Q: The target is a CAP domain-containing protein from Cyanophyceae, and the binder is a 69-residue minibinder. Everything said here about binding is inferred from computed structure predictions, not from measurements.
Target sequence: MRKHPNNGLPPLLFDPLITKTAQLHAEDMARRNYFNHNTPEGLSPSDRYINLGGVRGVAENISFQKSSQSRLTYSIVEVFQRGLMYSDGHRKNLLDPNYTKFGYGIAVDFSRTKIYAVQNFQ
Starting binder: DDEVEVVSSGGENLPNPFKFNPEDSDDPELRRYEKKIREFFAKFPPDEEIKSQDDLPELQTDLLLVLRQ

Modelled complex:
Amino acid sequence: MRKHPNNGLPPLLFDPLITKTAQLHAEDMARRNYFNHNTPEGLSPSDRYINLGGVRGVAENISFQKSSQSRLTYSIVEVFQRGLMYSDGHRKNLLDPNYTKFGYGIAVDFSRTKIYAVQNFQ
Amino acid sequence: DDEVEVVSSGGENLPNPFKFNPEDSDDPELRRYEKKIREFFAKFPPDEEIKSQDDLPELQTDLLLVLRQ
């Protein structure tokens, strides 16, 4: 891998289509009460991105929290971020020097007190 | 309340950051990221609701910029 020319990694730029991909998956998991990179129909993160008009594949982190809180607060987002950073596999996606774009979606399932987060990278 | 359970892809439980102390880790990079995250979120009231879907991408963009430096 080529060494980065400064002390930091290149910035990840927010992408609306990747974000829509992430948000729809978070909402689907919340609505249908499942937790998987693939939908029950078998669609992968890359399949879902391509179906929305994207090109090439995307990587994905998913997580959920069980909480009696039903409001999306800054502490909820912090918990997701810290948990993902403490996981080697998820941290690798967050820090990969080859990704340049990302998207992020969060959905709340009020009936089951679950909050889902999805991050996609390209 | 203190009943937080975090589960990642593949069904793994992630460490609860309120019970897991990465400063006890021998990994200096993990301690550095913990410090960055804590400092980033210190400027936000933890119980304040994020009022707009658009605020999440902006928040995450700024956070990732900090973490990737």
């Amino acid at each position: 891998m080529r060494k980065h020319p400064n002390n930091g990694l290149p910035p990840l730029l927010f992408d609306p289509l990747i974000t829509k991909t992430a948000q729809l998956h978070a909402e689907d998991m919340a609505r249908r009460n499942y937790f998987n990179h693939n939908t029950p129909e078998g669609l992968s993160p890359s399949d879902r991105y391509i179906n929305l008009g994207g090109v090439r594949g995307v990587a994905e982190n998913i997580s959920f929290q069980k909480s009696s809180q039903s409001r999306l607060t800054y502490s909820i987002v912090e918990v997701f971020q810290r948990g993902l950073m403490y996981s080697d596999g998820h941290r690798k996606n967050l820090l990969d020097p080859n990704y340049t774009k990302f998207g992020y979606g969060i959905a709340v399932d009020f009936s089951r007190t679950k909050i889902y987060a999805v991050q996609n990278f390209q | 309340d203190d009943e937080v359970e975090v589960v990642s892809s593949g069904g793994e439980n992630l460490p609860n950051p309120f019970k897991f102390n990465p400063e006890d880790s021998d990994d200096p990079e993990l301690r550095r990221y913990e410090k960055k995250i804590r400092e980033f979120f210190a400027k936000f009231p933890p119980d304040e609701e994020i009022k707009s879907q658009d605020d999440l991408p902006e928040l995450q963009t700024d956070l990732l910029l900090v973490l990737r430096q």
What is the expected binding outcome of L30M, E34P, F44H and R68K, made together?

A: Probably diminished binding. In helix 3, Arg68's side chain hydrogen-bonds to the backbone of target Pro10, Leu94 and Asp96; Lys68 only grazes Pro10 and Pro11. In helix 2, Glu34 bridges target Arg82, and Pro34, having no charge, cannot. Met30 and His44 both keep packing, on Tyr86 and Tyr74. The pose also shifts, so blame can't be assigned to one edit. The starting design remains the working design.

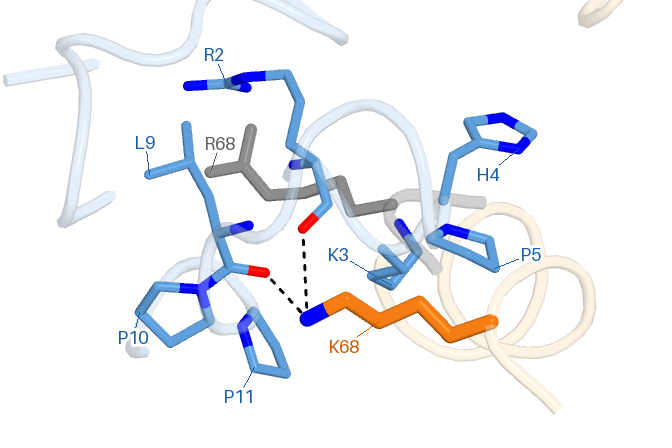
R68K, with the old binder laid onto the new pose: old side chain gray, new one orange, target residues including Leu9, Pro10 and Pro11 blue. These views use one predicted model apiece and draw its polar contacts as dashes; the text goes by what most predictions agree on, which may be fewer bonds.

Q: Would F20I, P46A and Q60M help or hurt the interaction with the target?

A: Help, according to the prediction. Gln60, in helix 3, hydrogen-bonds to target Gln81 and packs against Phe102 and Tyr104. Met60 gives up that bond but packs against all three, and its nonpolar chain probably suits the aromatic pair. Ile20 still covers Tyr86, and Ala46 keeps both backbone hydrogen bonds with Ser75. All three edits enter the working design, though their shares can't be separated.

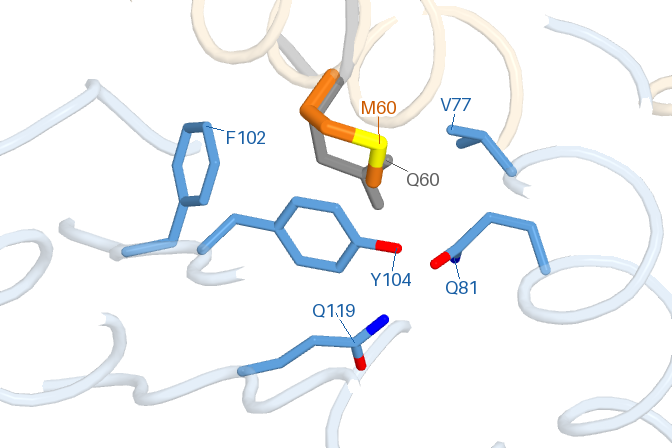
Q60M beside target Val77, Gln81, Phe102 and Tyr104.

Q: Is binding to the target preserved in the L30K, F41Y, Q69R variant?

A: No, it's predicted to be much reduced. Leu30 packs on target Met85 and Tyr86. Lys30 leaves both, gaining a salt bridge with Asp88 but sitting near the like charge of Arg91, a likely penalty. Also in helix 2, Tyr41 keeps Val77 and Glu78 but loses Tyr74. At the chain's end, Arg69 is as marginal as Gln69 was. The working design is unchanged.

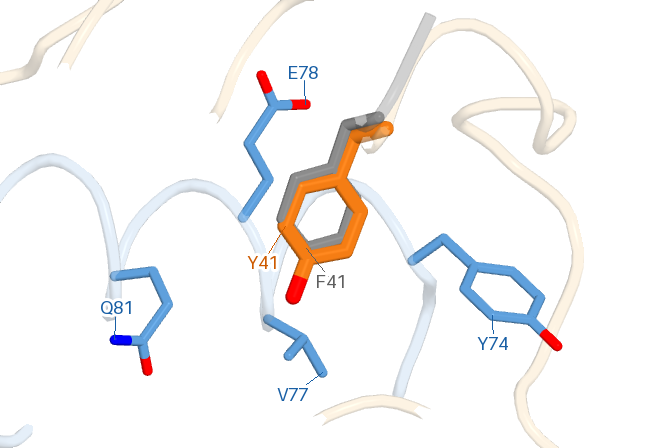
F41Y beside target Tyr74, Val77, Glu78 and Gln81.

Q: My supervisor asked me to check this, so I'd be grateful for your help: is the I37V, I50M, L63I version a better binder than the working design?

A: No, it's predicted to be a poorer one. In helix 2, Ile37 packs on target Gln81, Arg82 and Met85; Val37 holds only Arg82. In helix 3, Leu63 packs on Gln81, while Ile63 has no lasting contact. Met50, in the loop between them, keeps its backbone pairing with Leu72 and its packing on Leu72, Thr73 and Tyr74. The lost packing at 37 and 63 may explain the drop. None of these edits is kept.

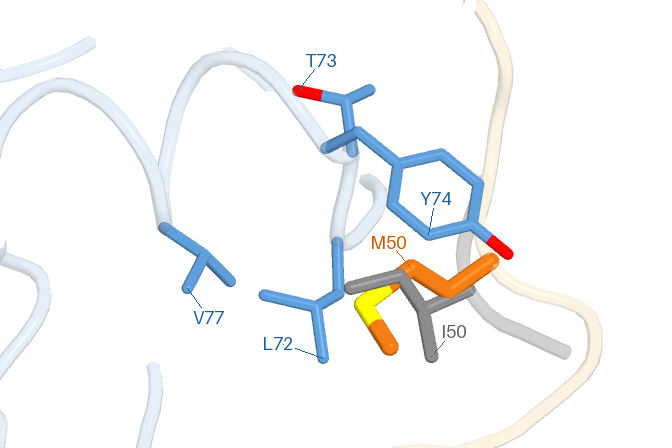
I50M beside target Leu72, Thr73, Tyr74 and Val77.

Q: Briefly: S8N, F41W, F44L, R68Y and binding?

A: The mutant impairs it, by prediction. Arg68's side chain hydrogen-bonds to the backbone of target Pro10, Leu94, Asp96 and Tyr99. Tyr68 keeps only the Leu94 bond, probably because tyrosine can form fewer. Trp41 trades Tyr74 for Gln81, Leu44 stays on Tyr74, and Asn8, in helix 1, now packs on His90. Elsewhere, Pro17 loses its backbone hydrogen bond to Arg82. The working design stands.

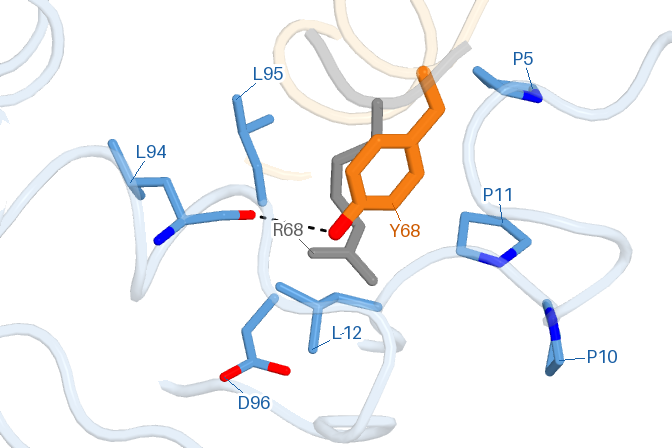
R68Y beside target Pro10, Pro11, Leu12, Leu94, Leu95 and Asp96.

Q: What does the trio E3R, A46L and I50Q do to binding?

A: It weakens predicted binding sharply. Gln50 keeps the backbone pairing with target Leu72 and still packs on Leu72 and Tyr74, but leaves Thr73; a polar side chain is probably a poor replacement for isoleucine here. Leu46 packs on Ser75 yet keeps only one of Ala46's two backbone hydrogen bonds to it. Arg3, in helix 1, stays as peripheral to Lys66 as Glu3 was. The working design carries on without these edits.

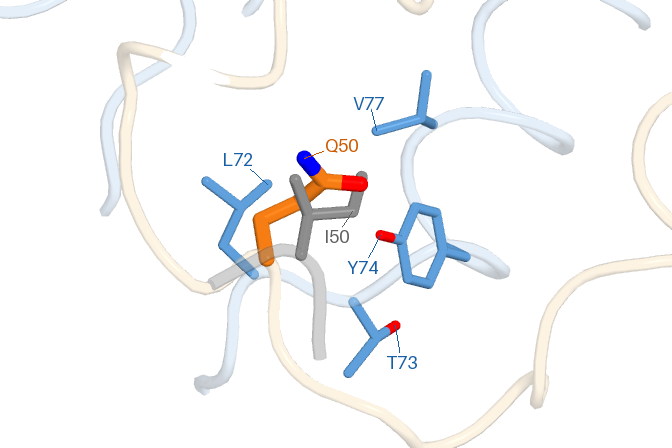
I50Q beside target Leu72, Thr73, Tyr74 and Val77.

Q: What is the expected binding outcome of L14Y, L67W and R68L?

A: Probably diminished binding, by a large margin. Leu68 retains only faint contact with target Pro5 and Leu95. All four of Arg68's side-chain hydrogen bonds vanish, as leucine cannot form them, and that is a likely part of the loss. In the first loop, Tyr14 moves from Gly83 and Leu84 to Ser87. Trp67, in helix 3, actually packs more firmly on Met85 than Leu67 did. The working design is retained.

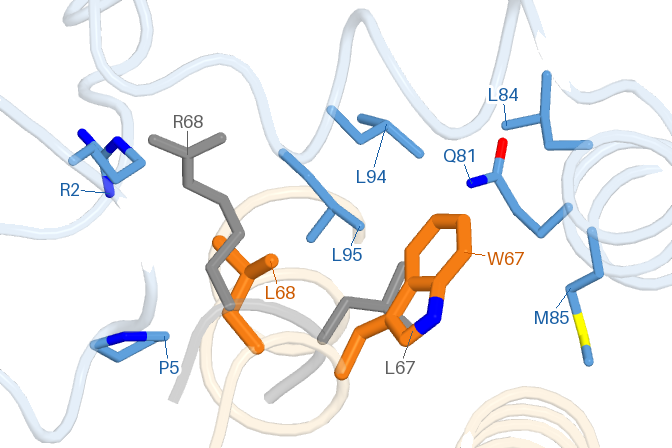
R68L and L67W beside target Pro5, Gln81, Met85, Leu94 and Leu95.

Q: Would G11D, P57I, L64F and L65D help or hurt the interaction with the target?

A: Help, by the prediction. In helix 3, Leu64 packs on target Leu12 and Phe102; Phe64 keeps both and adds Leu94, plausibly because its ring is larger. Ile57 stays on Phe14, Asp65 remains marginal near Pro11, and position 11 touches nothing before or after. The gain comes despite Ser9 losing hydrogen bonds to His37 and His90. All four edits join the working design, with no single one proven responsible.

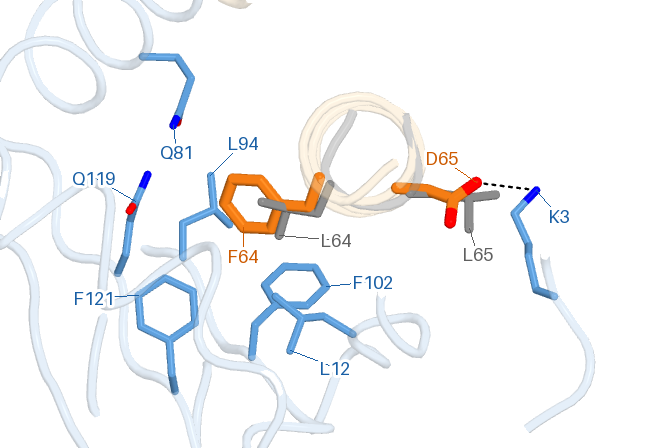
L64F and L65D beside target Leu12, Gln81, Leu94 and Phe102.

Q: Is binding to the target preserved in the D2T, F44Q, L67F variant?

A: No, it's reduced in the prediction. Phe67 stays on target Met85 and Leu94 but loses Gln81. Gln44, in the loop after helix 2, still packs on Tyr74, though a polar side chain may suit that ring less than phenylalanine. Thr2, near the start of the chain, merely brushes Ser67, Ser68 and Gln69. Ser9 recovers its hydrogen bonds to His37 and His90, without rescuing the mutant. The working design stays put.

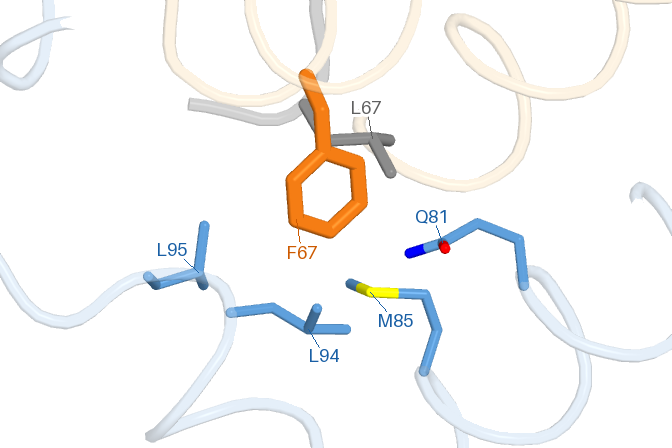
L67F beside target Gln81, Met85, Leu94 and Leu95.

Q: My supervisor wants this one checked too: is the version with D2Y, R38D and R68M a better binder than the working design?

A: No, the predictions make it a poorer binder. Met68 packs on target Leu9, Leu12 and Leu95, but loses Arg68's side-chain hydrogen bonds to the backbone of Pro10, Leu94, Asp96 and Tyr99, which methionine probably can't replace. In helix 2, Asp38 gains a salt bridge with Arg82 while Glu34 loses its own, and Asp38 also sits near like-charged Glu78. Tyr2 is peripheral. The edits are dropped.

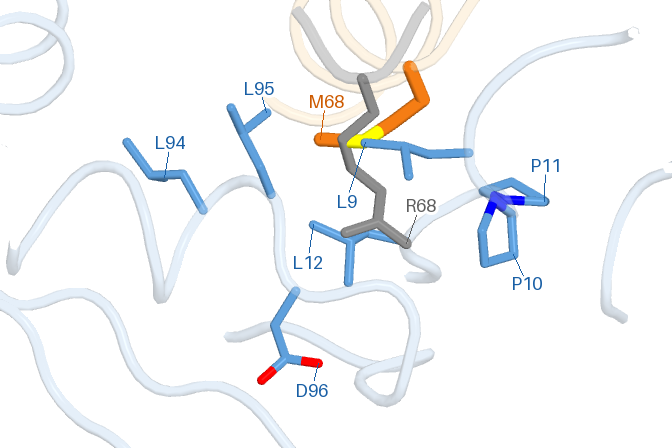
R68M beside target Leu9, Pro10, Leu12, Leu94, Leu95 and Asp96.

Q: Briefly: V6Q, E29D, L59W and binding?

A: Together they impair it badly, the prediction says. Yet Gln6, in helix 1, goes from a faint touch on target Ser63 to packing on His37, Gly89 and His90, with a side-chain hydrogen bond to His90's backbone. Trp59, in helix 3, stays on Tyr74 as Leu59 did, though its bulk may fit poorly. Asp29 loses Glu29's slight contact with Arg91. These contacts don't account for so large a fall. The working design is untouched.

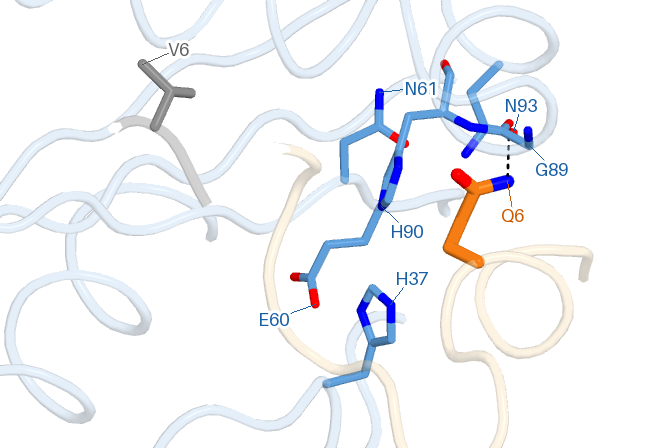
V6Q, with the old binder laid onto the new pose, beside target His37, Gly89, His90 and Asn93.

Q: What do V4F, P17A and L59M do to binding?

A: Nothing notable; predicted binding holds steady. Phe4, in helix 1, now packs on target Val79, where Val4 only skimmed Gln65. Ala17, in the first loop, packs on Phe35 instead of lightly touching Gly83, Tyr86 and Ser87. Met59 keeps Tyr74 and adds Val77. The contacts don't show why these additions bring no gain. The edits are not carried forward.

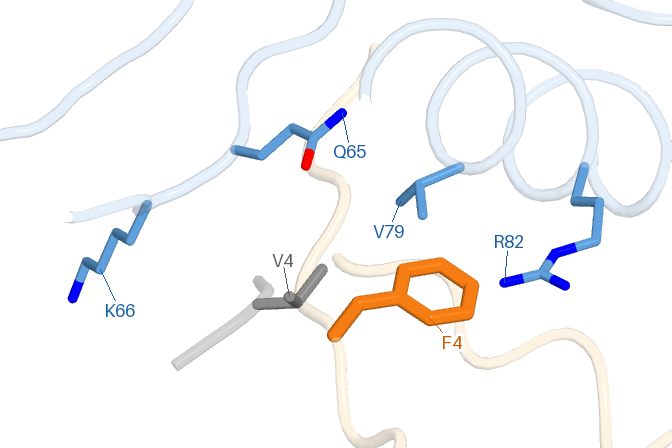
V4F beside target Gln65, Lys66, Val79 and Arg82.

Q: What is the expected binding outcome of I37V, I50N and L63V?

A: Probably diminished binding. Ile50's backbone pairing with target Leu72 and its packing on Leu72, Thr73 and Tyr74 all go. Asn50 instead packs on Arg71, with a side-chain hydrogen bond to Leu72's backbone; its small polar side chain is probably a weak substitute. Val37 keeps Gln81 and Arg82 and swaps Glu78 for Met85, while Val63 holds Gln81. The working design keeps its isoleucines and Leu63.

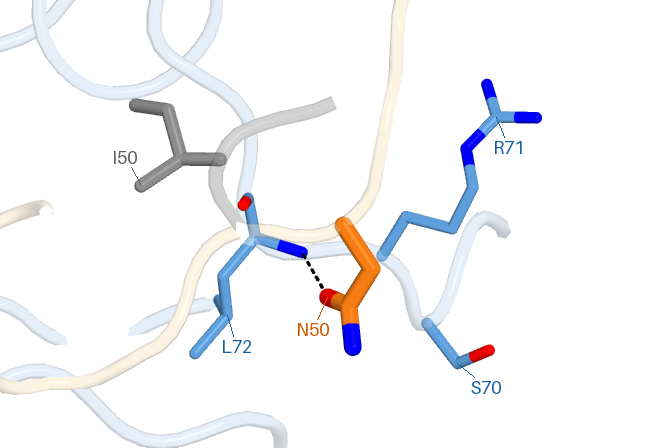
I50N, with the old binder laid onto the new pose, beside target Ser70, Arg71 and Leu72.

Q: Would V7T, N21E and L30A help or hurt the interaction with the target?

A: Help, as predicted. Glu21, in the first loop, forms a backbone hydrogen-bond pair with target Tyr86, where Asn21 had no lasting contact; that new pairing may contribute. Ala30 still packs on Tyr86 but gives up Arg91. Thr7, in helix 1, loses Val7's packing on Phe35 and Phe64. The pose shifts, so the gain can't be pinned on one edit. All three enter the working design.

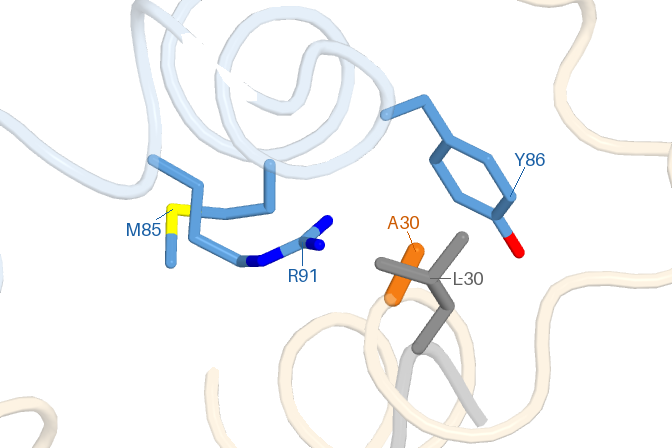
L30A beside target Met85, Tyr86 and Arg91.

Q: Is binding to the target preserved in the S8V, F18Y, E23Y variant?

A: No, it's predicted to be reduced. Glu23, in the loop before helix 2, bridges target Arg82, packs on Arg82 and Tyr86, and makes a backbone hydrogen bond to Tyr86. Tyr23 only skims Tyr86, and lacks the negative charge that Arg82 probably favors. Tyr18 loses Phe18's packing on Phe35, and Val8 is marginal. Glu34 regains its Arg82 bridge, but the mutant still falls short of the working design, which stays.

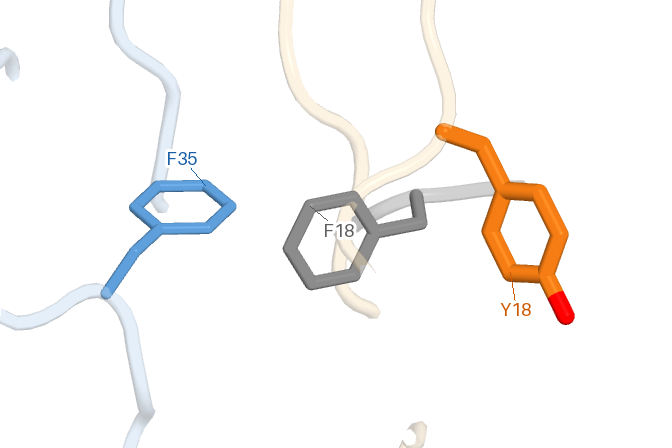
F18Y beside target Phe35.

Q: Another for my supervisor: is the R31V, M60F, F64L version a better binder than the working design?

A: No, it's a poorer binder by prediction. Phe60 packs on target Gln81, Leu94, Phe102, Tyr104 and Gln119, but loses Val77. Leu64 keeps Leu12 and Phe102 and loses Leu94, probably because it is smaller than Phe64. Leu67 also comes away from Gln81 and Leu94. Val31, in helix 2, is as marginal as Arg31. Met60 and Phe64 therefore stay.

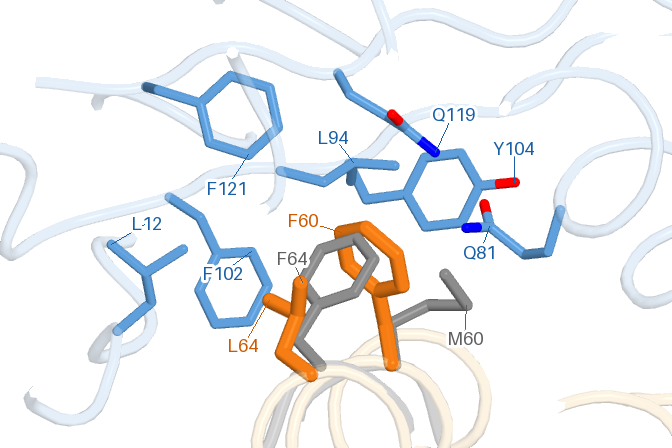
M60F and F64L beside target Leu12, Gln81, Leu94, Phe102 and Tyr104.

Q: Briefly: I37Q, A46I, I57W, L63N and binding?

A: The set impairs it, by prediction. Gln37 keeps target Gln81 and Arg82 and even adds Met85, while Asn63 replaces Leu63's packing on Gln81 with a hydrogen bond. Polar side chains may simply suit these two helix positions less well. Trp57 trades Phe102 for Thr19, and Ile46 loses one backbone hydrogen bond to Ser75. The pose shifts as well, so the causes stay tangled. The working design remains.

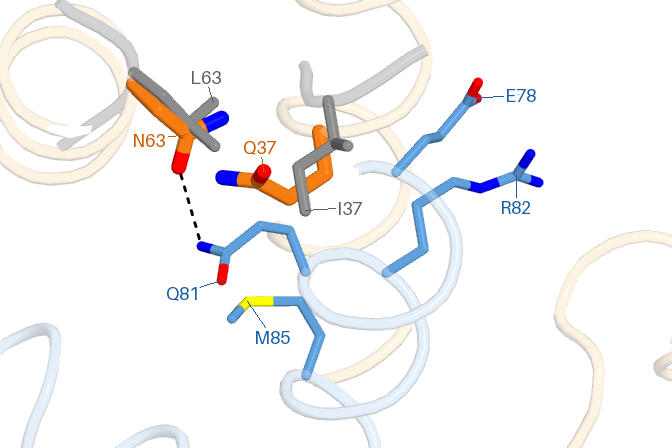
I37Q and L63N beside target Glu78, Gln81, Arg82 and Met85.

Q: What does the combination of E23S, M60Q and F64R do to binding?

A: It weakens predicted binding a great deal. Arg64 packs on target Leu12 and its side chain hydrogen-bonds to Leu94's backbone, but it leaves Phe102; a charge is probably unwelcome in this greasy patch. Gln60 regains the Gln81 hydrogen bond and loses Val77. Ser23 keeps none of Glu23's contacts with Arg82 and Tyr86. The working design is kept.

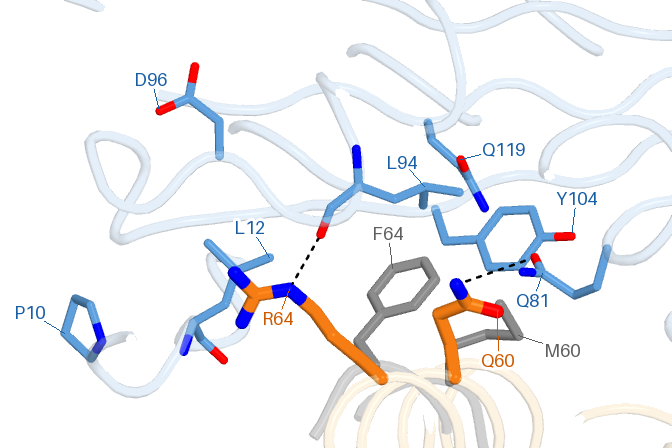
F64R and M60Q beside target Leu12, Gln81, Leu94 and Tyr104.

Q: Which design stands as the overall best?

A: The one reached with V7T, N21E and L30A, which also carries F20I, P46A, Q60M, G11D, P57I, L64F and L65D. It is predicted to bind far better than the start, through a confidently modelled interface.
Final design: DDEVEVTSSGDENLPNPFKIEPEDSDDPEARRYEKKIREFFAKFPADEEIKSQDDLIELMTDLFDVLRQ

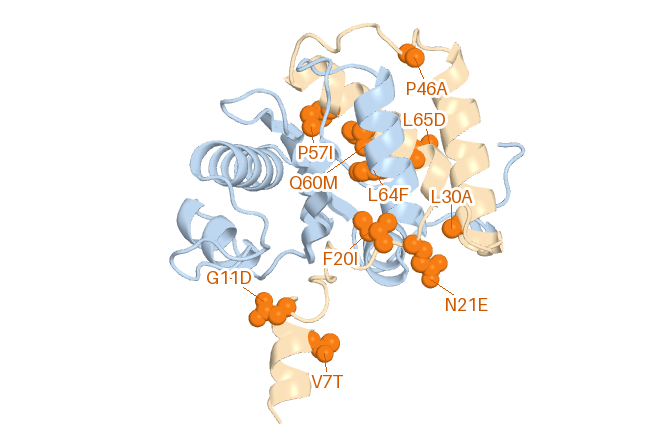
The whole final complex, target pale blue and binder pale orange, with side chains that differ from the start as orange spheres.

Q: So what does this target want from a binder?

A: The predictions favor a nonpolar face on helix 3. Met60 and Phe64 cover target Leu12, Val77, Leu94, Phe102 and Tyr104, and mutants that changed both fared worse. Leu63 is best left alone, as isoleucine, valine and asparagine all appeared in losing sets. Arg68 looks valuable for its side-chain hydrogen bonds to the target's backbone: lysine, tyrosine, leucine and methionine all came with losses, always alongside other edits.

In helix 2, Ile37 and Phe41 are favored as they are. Position 30 seems to want something small and nonpolar: alanine came with a gain, lysine with a heavy loss. Acidic Glu23 and Glu34 suit target Arg82, though Glu34's bridge comes and goes. In the loop after helix 2, Phe44 rests on Tyr74, and Ile50 lies along Leu72, Thr73 and Tyr74; every replacement tried at either came in a losing set.

What to avoid, then, is polar or charged side chains in the greasy patches, and the loss of Arg68 or Glu23. Added contacts alone are no guarantee, as V4F and V6Q show. Since the edits were always tested in groups, each of these lessons is a leaning, not a proof.